# Side-chain swaps in a nanobody against a Salinicoccus YueH-like protein

Target, the YueH-like protein (possibly one domain of it): MQQTKIDIGGATAPAYIYDNDKETYIISIPYINFSLELSQALPREDAEDEIIAHLFHMMDEDECAEIAGTLMDAADKQ

Starting nanobody: EVQLQASGGGFVQPGGSLRLSCAASGATSNTVLMGWFRQAPGKEREFVSAILISGEEKHYYADSVKGRFTISRDNSKNTVYLQMNSLRAEDTATYYCAWVLRIGTSVYKSYWGQGTQVTVSS

In silico complex, binder last:
Amino acid sequence: MQQTKIDIGGATAPAYIYDNDKETYIISIPYINFSLELSQALPREDAEDEIIAHLFHMMDEDECAEIAGTLMDAADKQ
Amino acid sequence: EVQLQASGGGFVQPGGSLRLSCAASGATSNTVLMGWFRQAPGKEREFVSAILISGEEKHYYADSVKGRFTISRDNSKNTVYLQMNSLRAEDTATYYCAWVLRIGTSVYKSYWGQGTQVTVSS
Repeated sequence: MQQTKIDIGGATAPAYIYDNDKETYIISIPYINFSLELSQALPREDAEDEIIAHLFHMMDEDECAEIAGTLMDAADKQ
Repeated sequence: EVQLQASGGGFVQPGGSLRLSCAASGATSNTVLMGWFRQAPGKEREFVSAILISGEEKHYYADSVKGRFTISRDNSKNTVYLQMNSLRAEDTATYYCAWVLRIGTSVYKSYWGQGTQVTVSS
């Protein structure tokens, strides 16, 4: 399990990326009550797009893109 | 540049139906997401529904509208629709469509329509 830090509205929050049996990632950002399961078979751009689709309701596209990139950087380290 | 025209709003009684349309013009070939949001006076904008079209198409709905609203699209017309059934007073809002395009590596741009008013009242 990887932990990383993301910026939400100018504040730093922890995010957790769990490798579920080399098949999916389970991503959690507790401060905003966010949880998402992604297939590891997705190309990175598609994974980022899916993360953005789940974040876009609460923040602008620049914030969404930055968070998605940070999460996938952490996922790729595993 | 993308321009969005939302239409289909109106006045309807509780239990009624409306179909919203959002037509896009301009360069939309890199579209990732098309969605609907709404805002009632004095409230924050809230998510209603979206289509993710990057990769395998997926549809998302806010819990408050699941089972009542259906999002769809027509690629030949560059248009996204929101079919709203079983309307309730709490659905009264200005409805905005949004399109999100990928314009670079991890770089996105959103475009928003001017909104269409939906009023549900007896």

The site was a largely helical, acidic surface of the target. Glu45, Asp46, Glu48, Asp49, Glu50 and Glu61 supplied negative charge, while Ile52, Ala53, Phe56 and Ala65 offered nonpolar contact. Residues are numbered sequentially along each chain, without an antibody numbering scheme.

All structures and binding effects here were computed, and none was measured. Each variant was compared with its parent, the best design up to that point.

## CDR2 and CDR3 along the acidic helix

S54I replaced the nanobody's Ser54, in CDR2, which hydrogen-bonded to target Asp46 and Asp49. The swap was predicted to be severely damaging, and no reliable complex emerged. Isoleucine probably put too much nonpolar bulk beside the carboxylates.

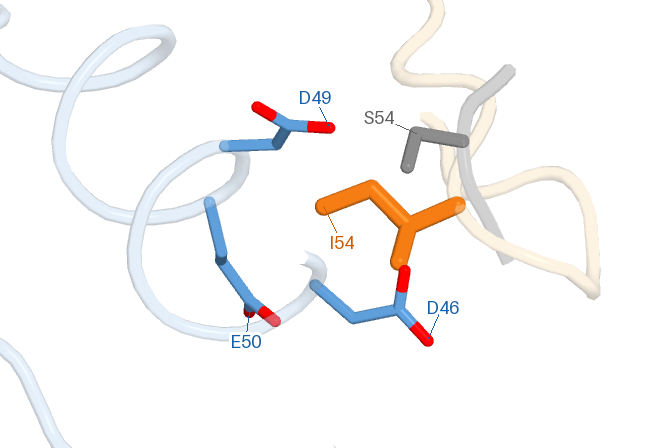
S54I near target Asp46, Asp49 and Glu50, with the old side chain gray, the new one orange and target residues blue. Here and below, any dashes link polar atoms that lie close in one sampled model; some don't hold up in repeat predictions, and the text doesn't count them.

In CDR3, S106Y exchanged a serine that hydrogen-bonded to target Glu48. This was predicted to be very damaging, leaving the binding geometry uncertain. Tyrosine keeps a hydroxyl, but its ring may have been too large for the spot.

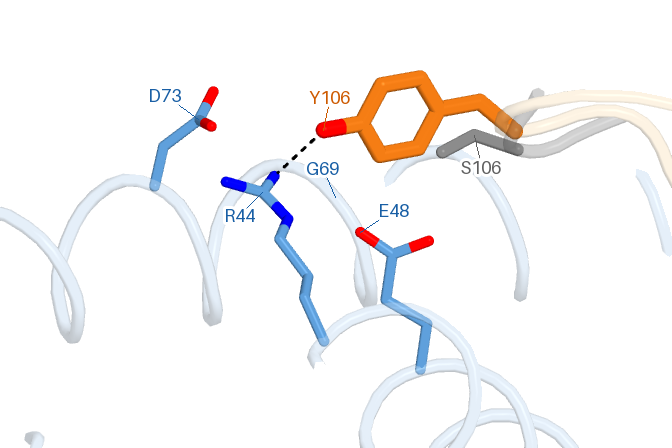
S106Y with target Arg44, Glu48, Gly69 and Asp73.

L52F altered the CDR2 leucine that lay against target Asp49 and Glu50. The prediction was heavily damaging, with no dependable placement of the nanobody. A rigid ring may fit this stretch of helix less well than leucine.

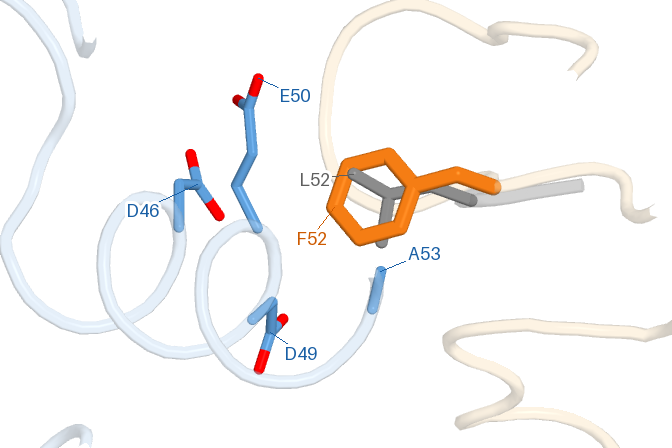
L52F beside target Asp46, Asp49, Glu50 and Ala53.

R102K changed the CDR3 arginine that formed salt bridges with target Glu45 and Asp49. Although the charge stayed, the swap was predicted to be strongly damaging and the docking became unreliable. Arginine's broad guanidinium group can span neighboring carboxylates, which lysine's amine probably did less well.

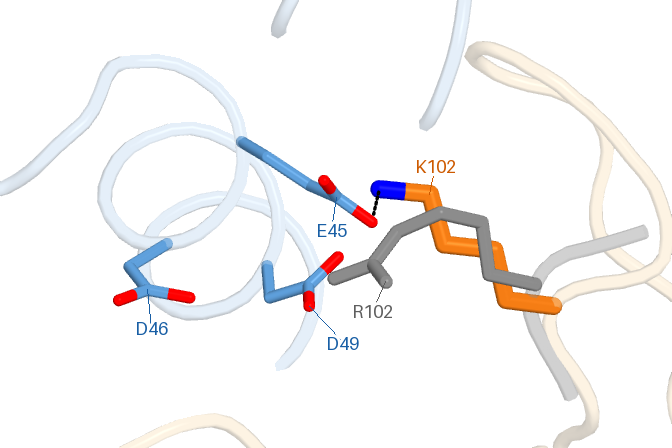
R102K with target Glu45, Asp46 and Asp49.

S54F returned to the CDR2 serine bonded to target Asp46 and Asp49. It was predicted to be severely damaging, again without a credible complex. As with isoleucine, a bulky hydrophobe seemed ill suited to these acids.

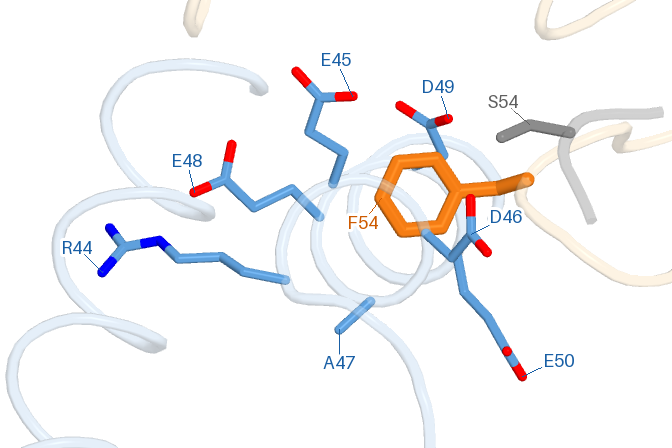
S54F laid onto the parent's pose, near target Asp46, Asp49 and Glu50.

## Around the target's Phe56 and Ala65

One variant combined L33A and S106T. The nanobody's Leu33, in CDR1, rested on target Ala53 and Phe56, while its Ser106 bonded to target Glu48. Together the swaps were predicted to be very damaging, and the nanobody found no clear position. Lost hydrophobic packing or threonine's added methyl could have been responsible.

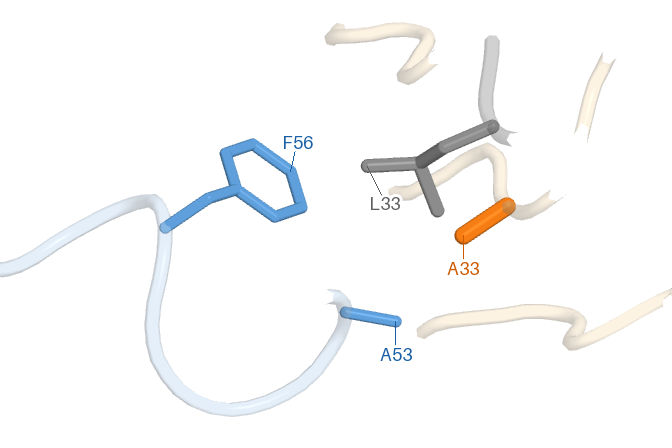
L33A beside target Ala53 and Phe56.

Y108G and S110A came together in CDR3. Tyr108 hydrogen-bonded to target Asp49 and lay across Ile52, Glu61 and Ala65. Ser110 touched target Phe56 and bonded to Glu61 through its side chain and backbone. The pair was predicted to be heavily damaging, with no trustworthy arrangement. Removing the ring was a plausible cause, though this variant could not separate the swaps.

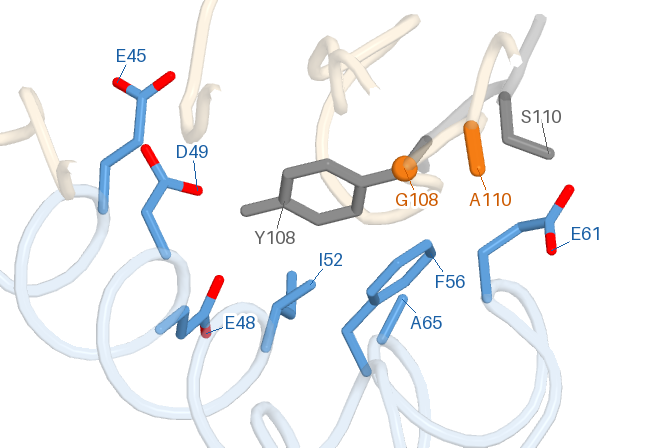
Y108G and S110A with target Asp49, Ile52, Phe56, Glu61 and Ala65.

Y108N changed only that tyrosine, with its bond to target Asp49 and its broad packing. Strongly damaging was the prediction, and the complex was poorly defined. Asparagine can hydrogen-bond, but it probably lacked the ring's reach and surface.

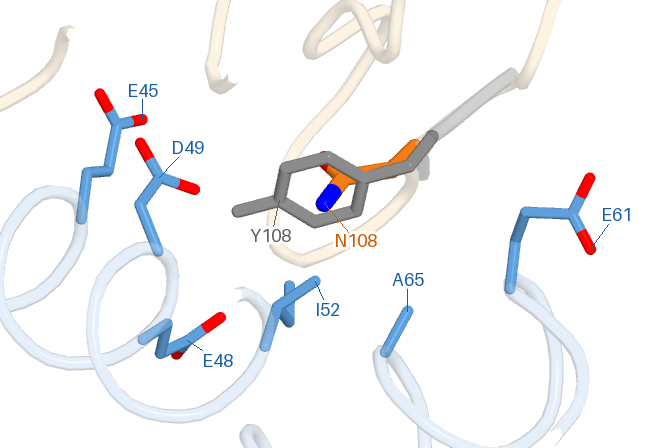
Y108N with target Asp49, Ile52, Glu61 and Ala65.

## Along the CDR3 loop

T105R replaced a CDR3 threonine that had no lasting contact with the target. It was predicted to be advantageous, and this variant became the parent. The arginine made no stable contact either, so contacts do not explain the gain. Long-range attraction to the acidic surface is one possibility.

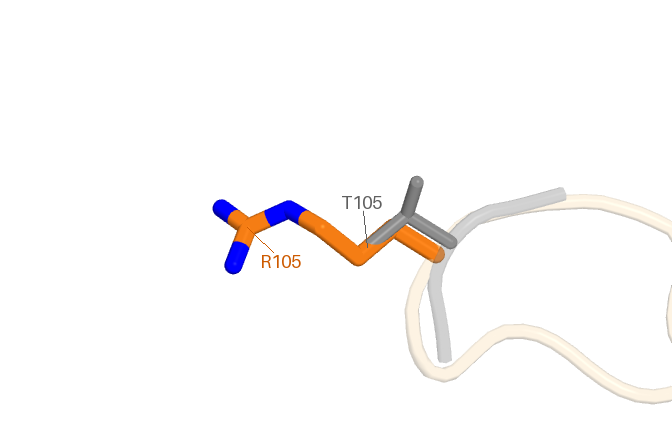
T105R, with no target residue close enough to be drawn.

S106P was then made on this parent, where the nanobody's Ser106 still bonded to target Glu48. The swap was predicted to be damaging and was dropped. Proline lost that bond and only grazed target Ala65, perhaps too little compensation. Elsewhere, the nanobody's Tyr60 gained a bond to target Glu50 and its Ala98 met target Phe56, while its Leu52 left target Ala53.

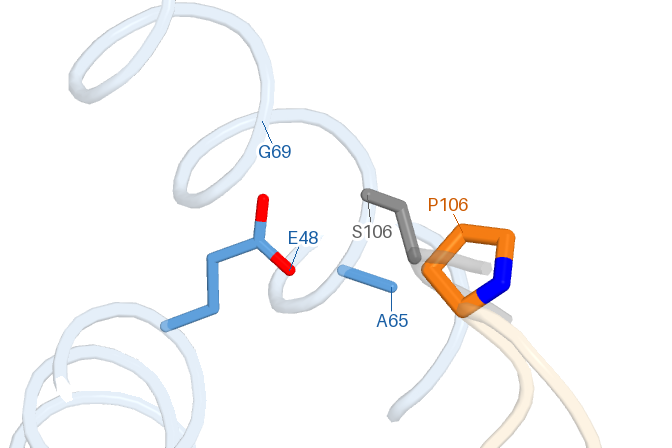
S106P near target Glu48, Ala65 and Gly69.

Y108N was next paired with S110T. In this parent, the nanobody's Tyr108 bonded to target Asp49 and covered Ile52 and Ala65, while its Ser110 touched target Phe56 and bonded to Glu61. The combination was predicted to be severely damaging, yielding no convincing complex. Y108N alone had done likewise, so little could be learned about threonine.

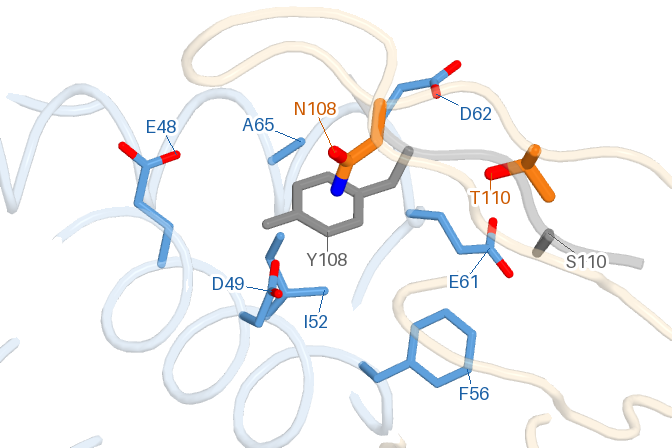
Y108N and S110T with target Asp49, Ile52, Phe56, Glu61 and Ala65.

S110A by itself removed the hydroxyl through which the nanobody's Ser110 bonded to target Glu61. This was predicted to be highly advantageous and was carried forward alongside T105R. Alanine kept the backbone bond to target Glu61 and the packing against Phe56 and Glu61. A methyl group probably suited the aromatic neighbor better than a hydroxyl, which is costly to strip of water. In hindsight, this pointed to Y108G as the trouble in the earlier pair.

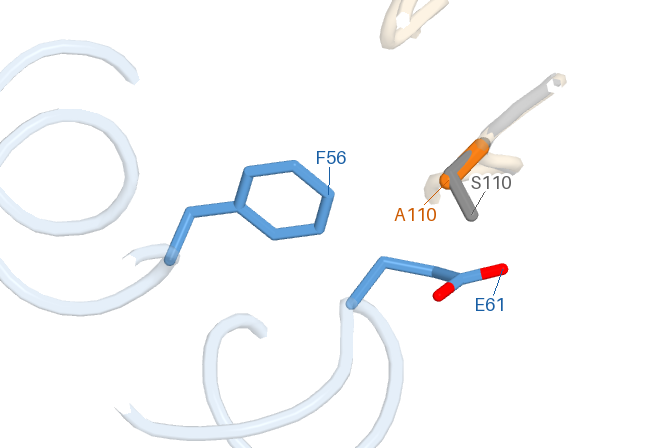
S110A beside target Phe56 and Glu61.

## CDR1 and the edges of the site

V32P and S106P were introduced together. The nanobody's Val32, in CDR1, leaned on target Asp49, and its Ser106 bonded to target Glu48. The pair was predicted to be advantageous and joined the parent.

Pro32 kept the contact with target Asp49, and Pro106 now nestled against target Glu48, Ala65 and Gly69. The nanobody's Arg102 gained a salt bridge to target Glu48, and its Tyr108 a bond to the backbone of target Asp49. Its Ser54 left target Asp49 and bonded to the backbone of Asp46. The prolines may have stiffened the loops in a useful shape. Since S106P alone had been unfavorable, its effect may have depended on V32P or S110A, and neither proline can take sole credit.

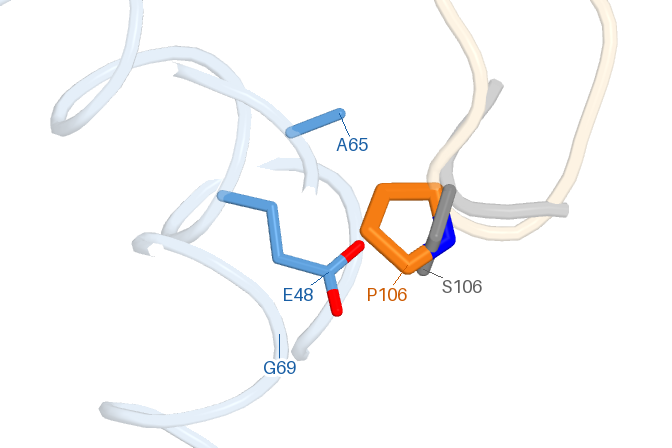
S106P with target Glu48, Ala65 and Gly69.

M34T changed a CDR1 methionine with no persistent target contact. It was predicted to be tolerated, making about no difference, and the parent was kept. Threonine also stayed out of the interface, which probably explains the neutrality.

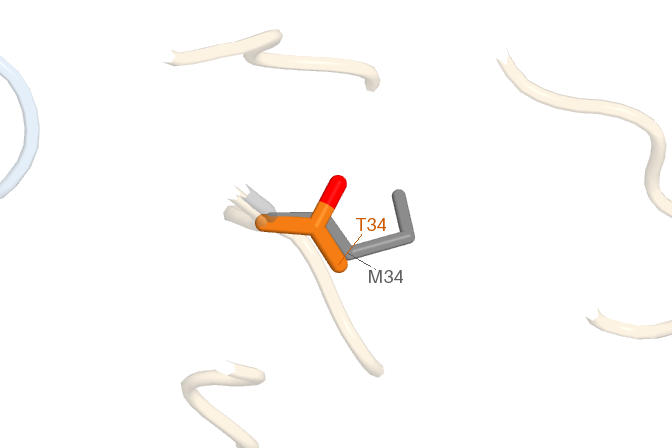
M34T, with no target residue near enough to be shown.

S54H replaced the CDR2 serine, now bonded to the backbone of target Asp46. The swap was predicted to be damaging and was not retained. Histidine pressed against target Leu42, Asp46 and Glu50 but lost the hydrogen bond. Added packing apparently could not substitute for a small, well-placed donor.

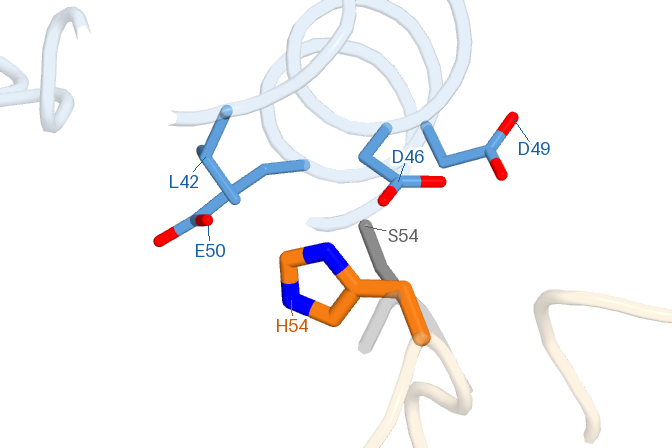
S54H among target Leu42, Asp46, Asp49 and Glu50.

V100L came with the reversion P106S, both in CDR3. Val100 sat on target Phe56, and Pro106 on target Glu48, Ala65 and Gly69. This variant was predicted to be damaging, so the parent stood. Leu100 added contact with target Glu61, and Ser106 regained its bond to target Glu48. The nanobody's Ser54 shifted back to target Asp49, while its Tyr108 lost contact with target Glu61 and the Asp49 backbone. Either leucine's bulk or the missing proline could have unsettled the loop.

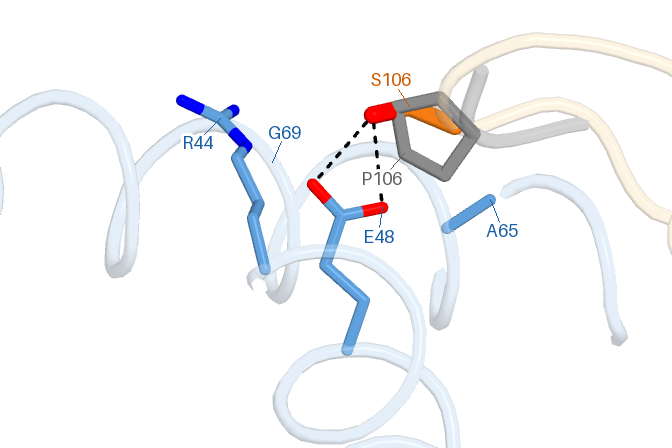
P106S with target Arg44, Glu48, Ala65 and Gly69.

## The whole interface

The best design carried V32P, T105R, S106P and S110A. It was predicted to bind far better than the starting nanobody, with a confidently modelled interface.

Its sequence: EVQLQASGGGFVQPGGSLRLSCAASGATSNTPLMGWFRQAPGKEREFVSAILISGEEKHYYADSVKGRFTISRDNSKNTVYLQMNSLRAEDTATYYCAWVLRIGRPVYKAYWGQGTQVTVSS

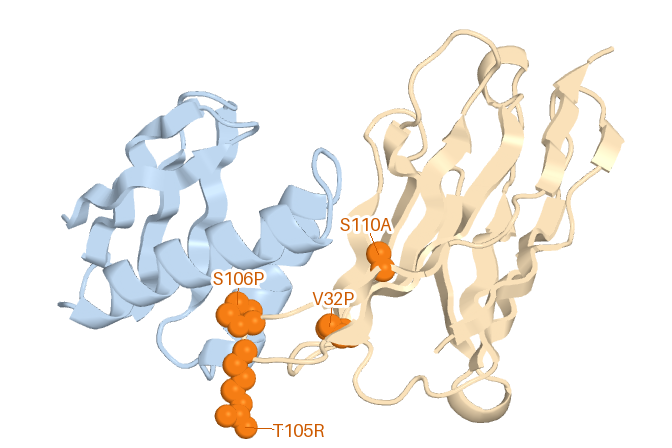
The final complex, with the target pale blue, the nanobody pale orange and the changed side chains as orange spheres.

Against the target's acidic helix, the predictions favored a nanobody with arginine at 102, a small hydrogen-bonding serine at 54, leucine at 52 and tyrosine at 108 spanning target Asp49, Ile52 and Ala65. Around target Phe56 and His57, the nanobody's Leu33, Phe37, Phe47, Val100 and Trp112 supplied hydrophobic packing, though none was varied alone. Beside them, alanine was preferred to serine at 110, with the backbone still bonding to target Glu61.

The predictions also favored arginine at nanobody position 105, outside the direct contacts. Proline at 106 was favored only in a design that also had Pro32 and Ala110. They argued against larger side chains at 54, aromatic rings at 52 or 106, lysine at 102 and any loss of the ring at 108.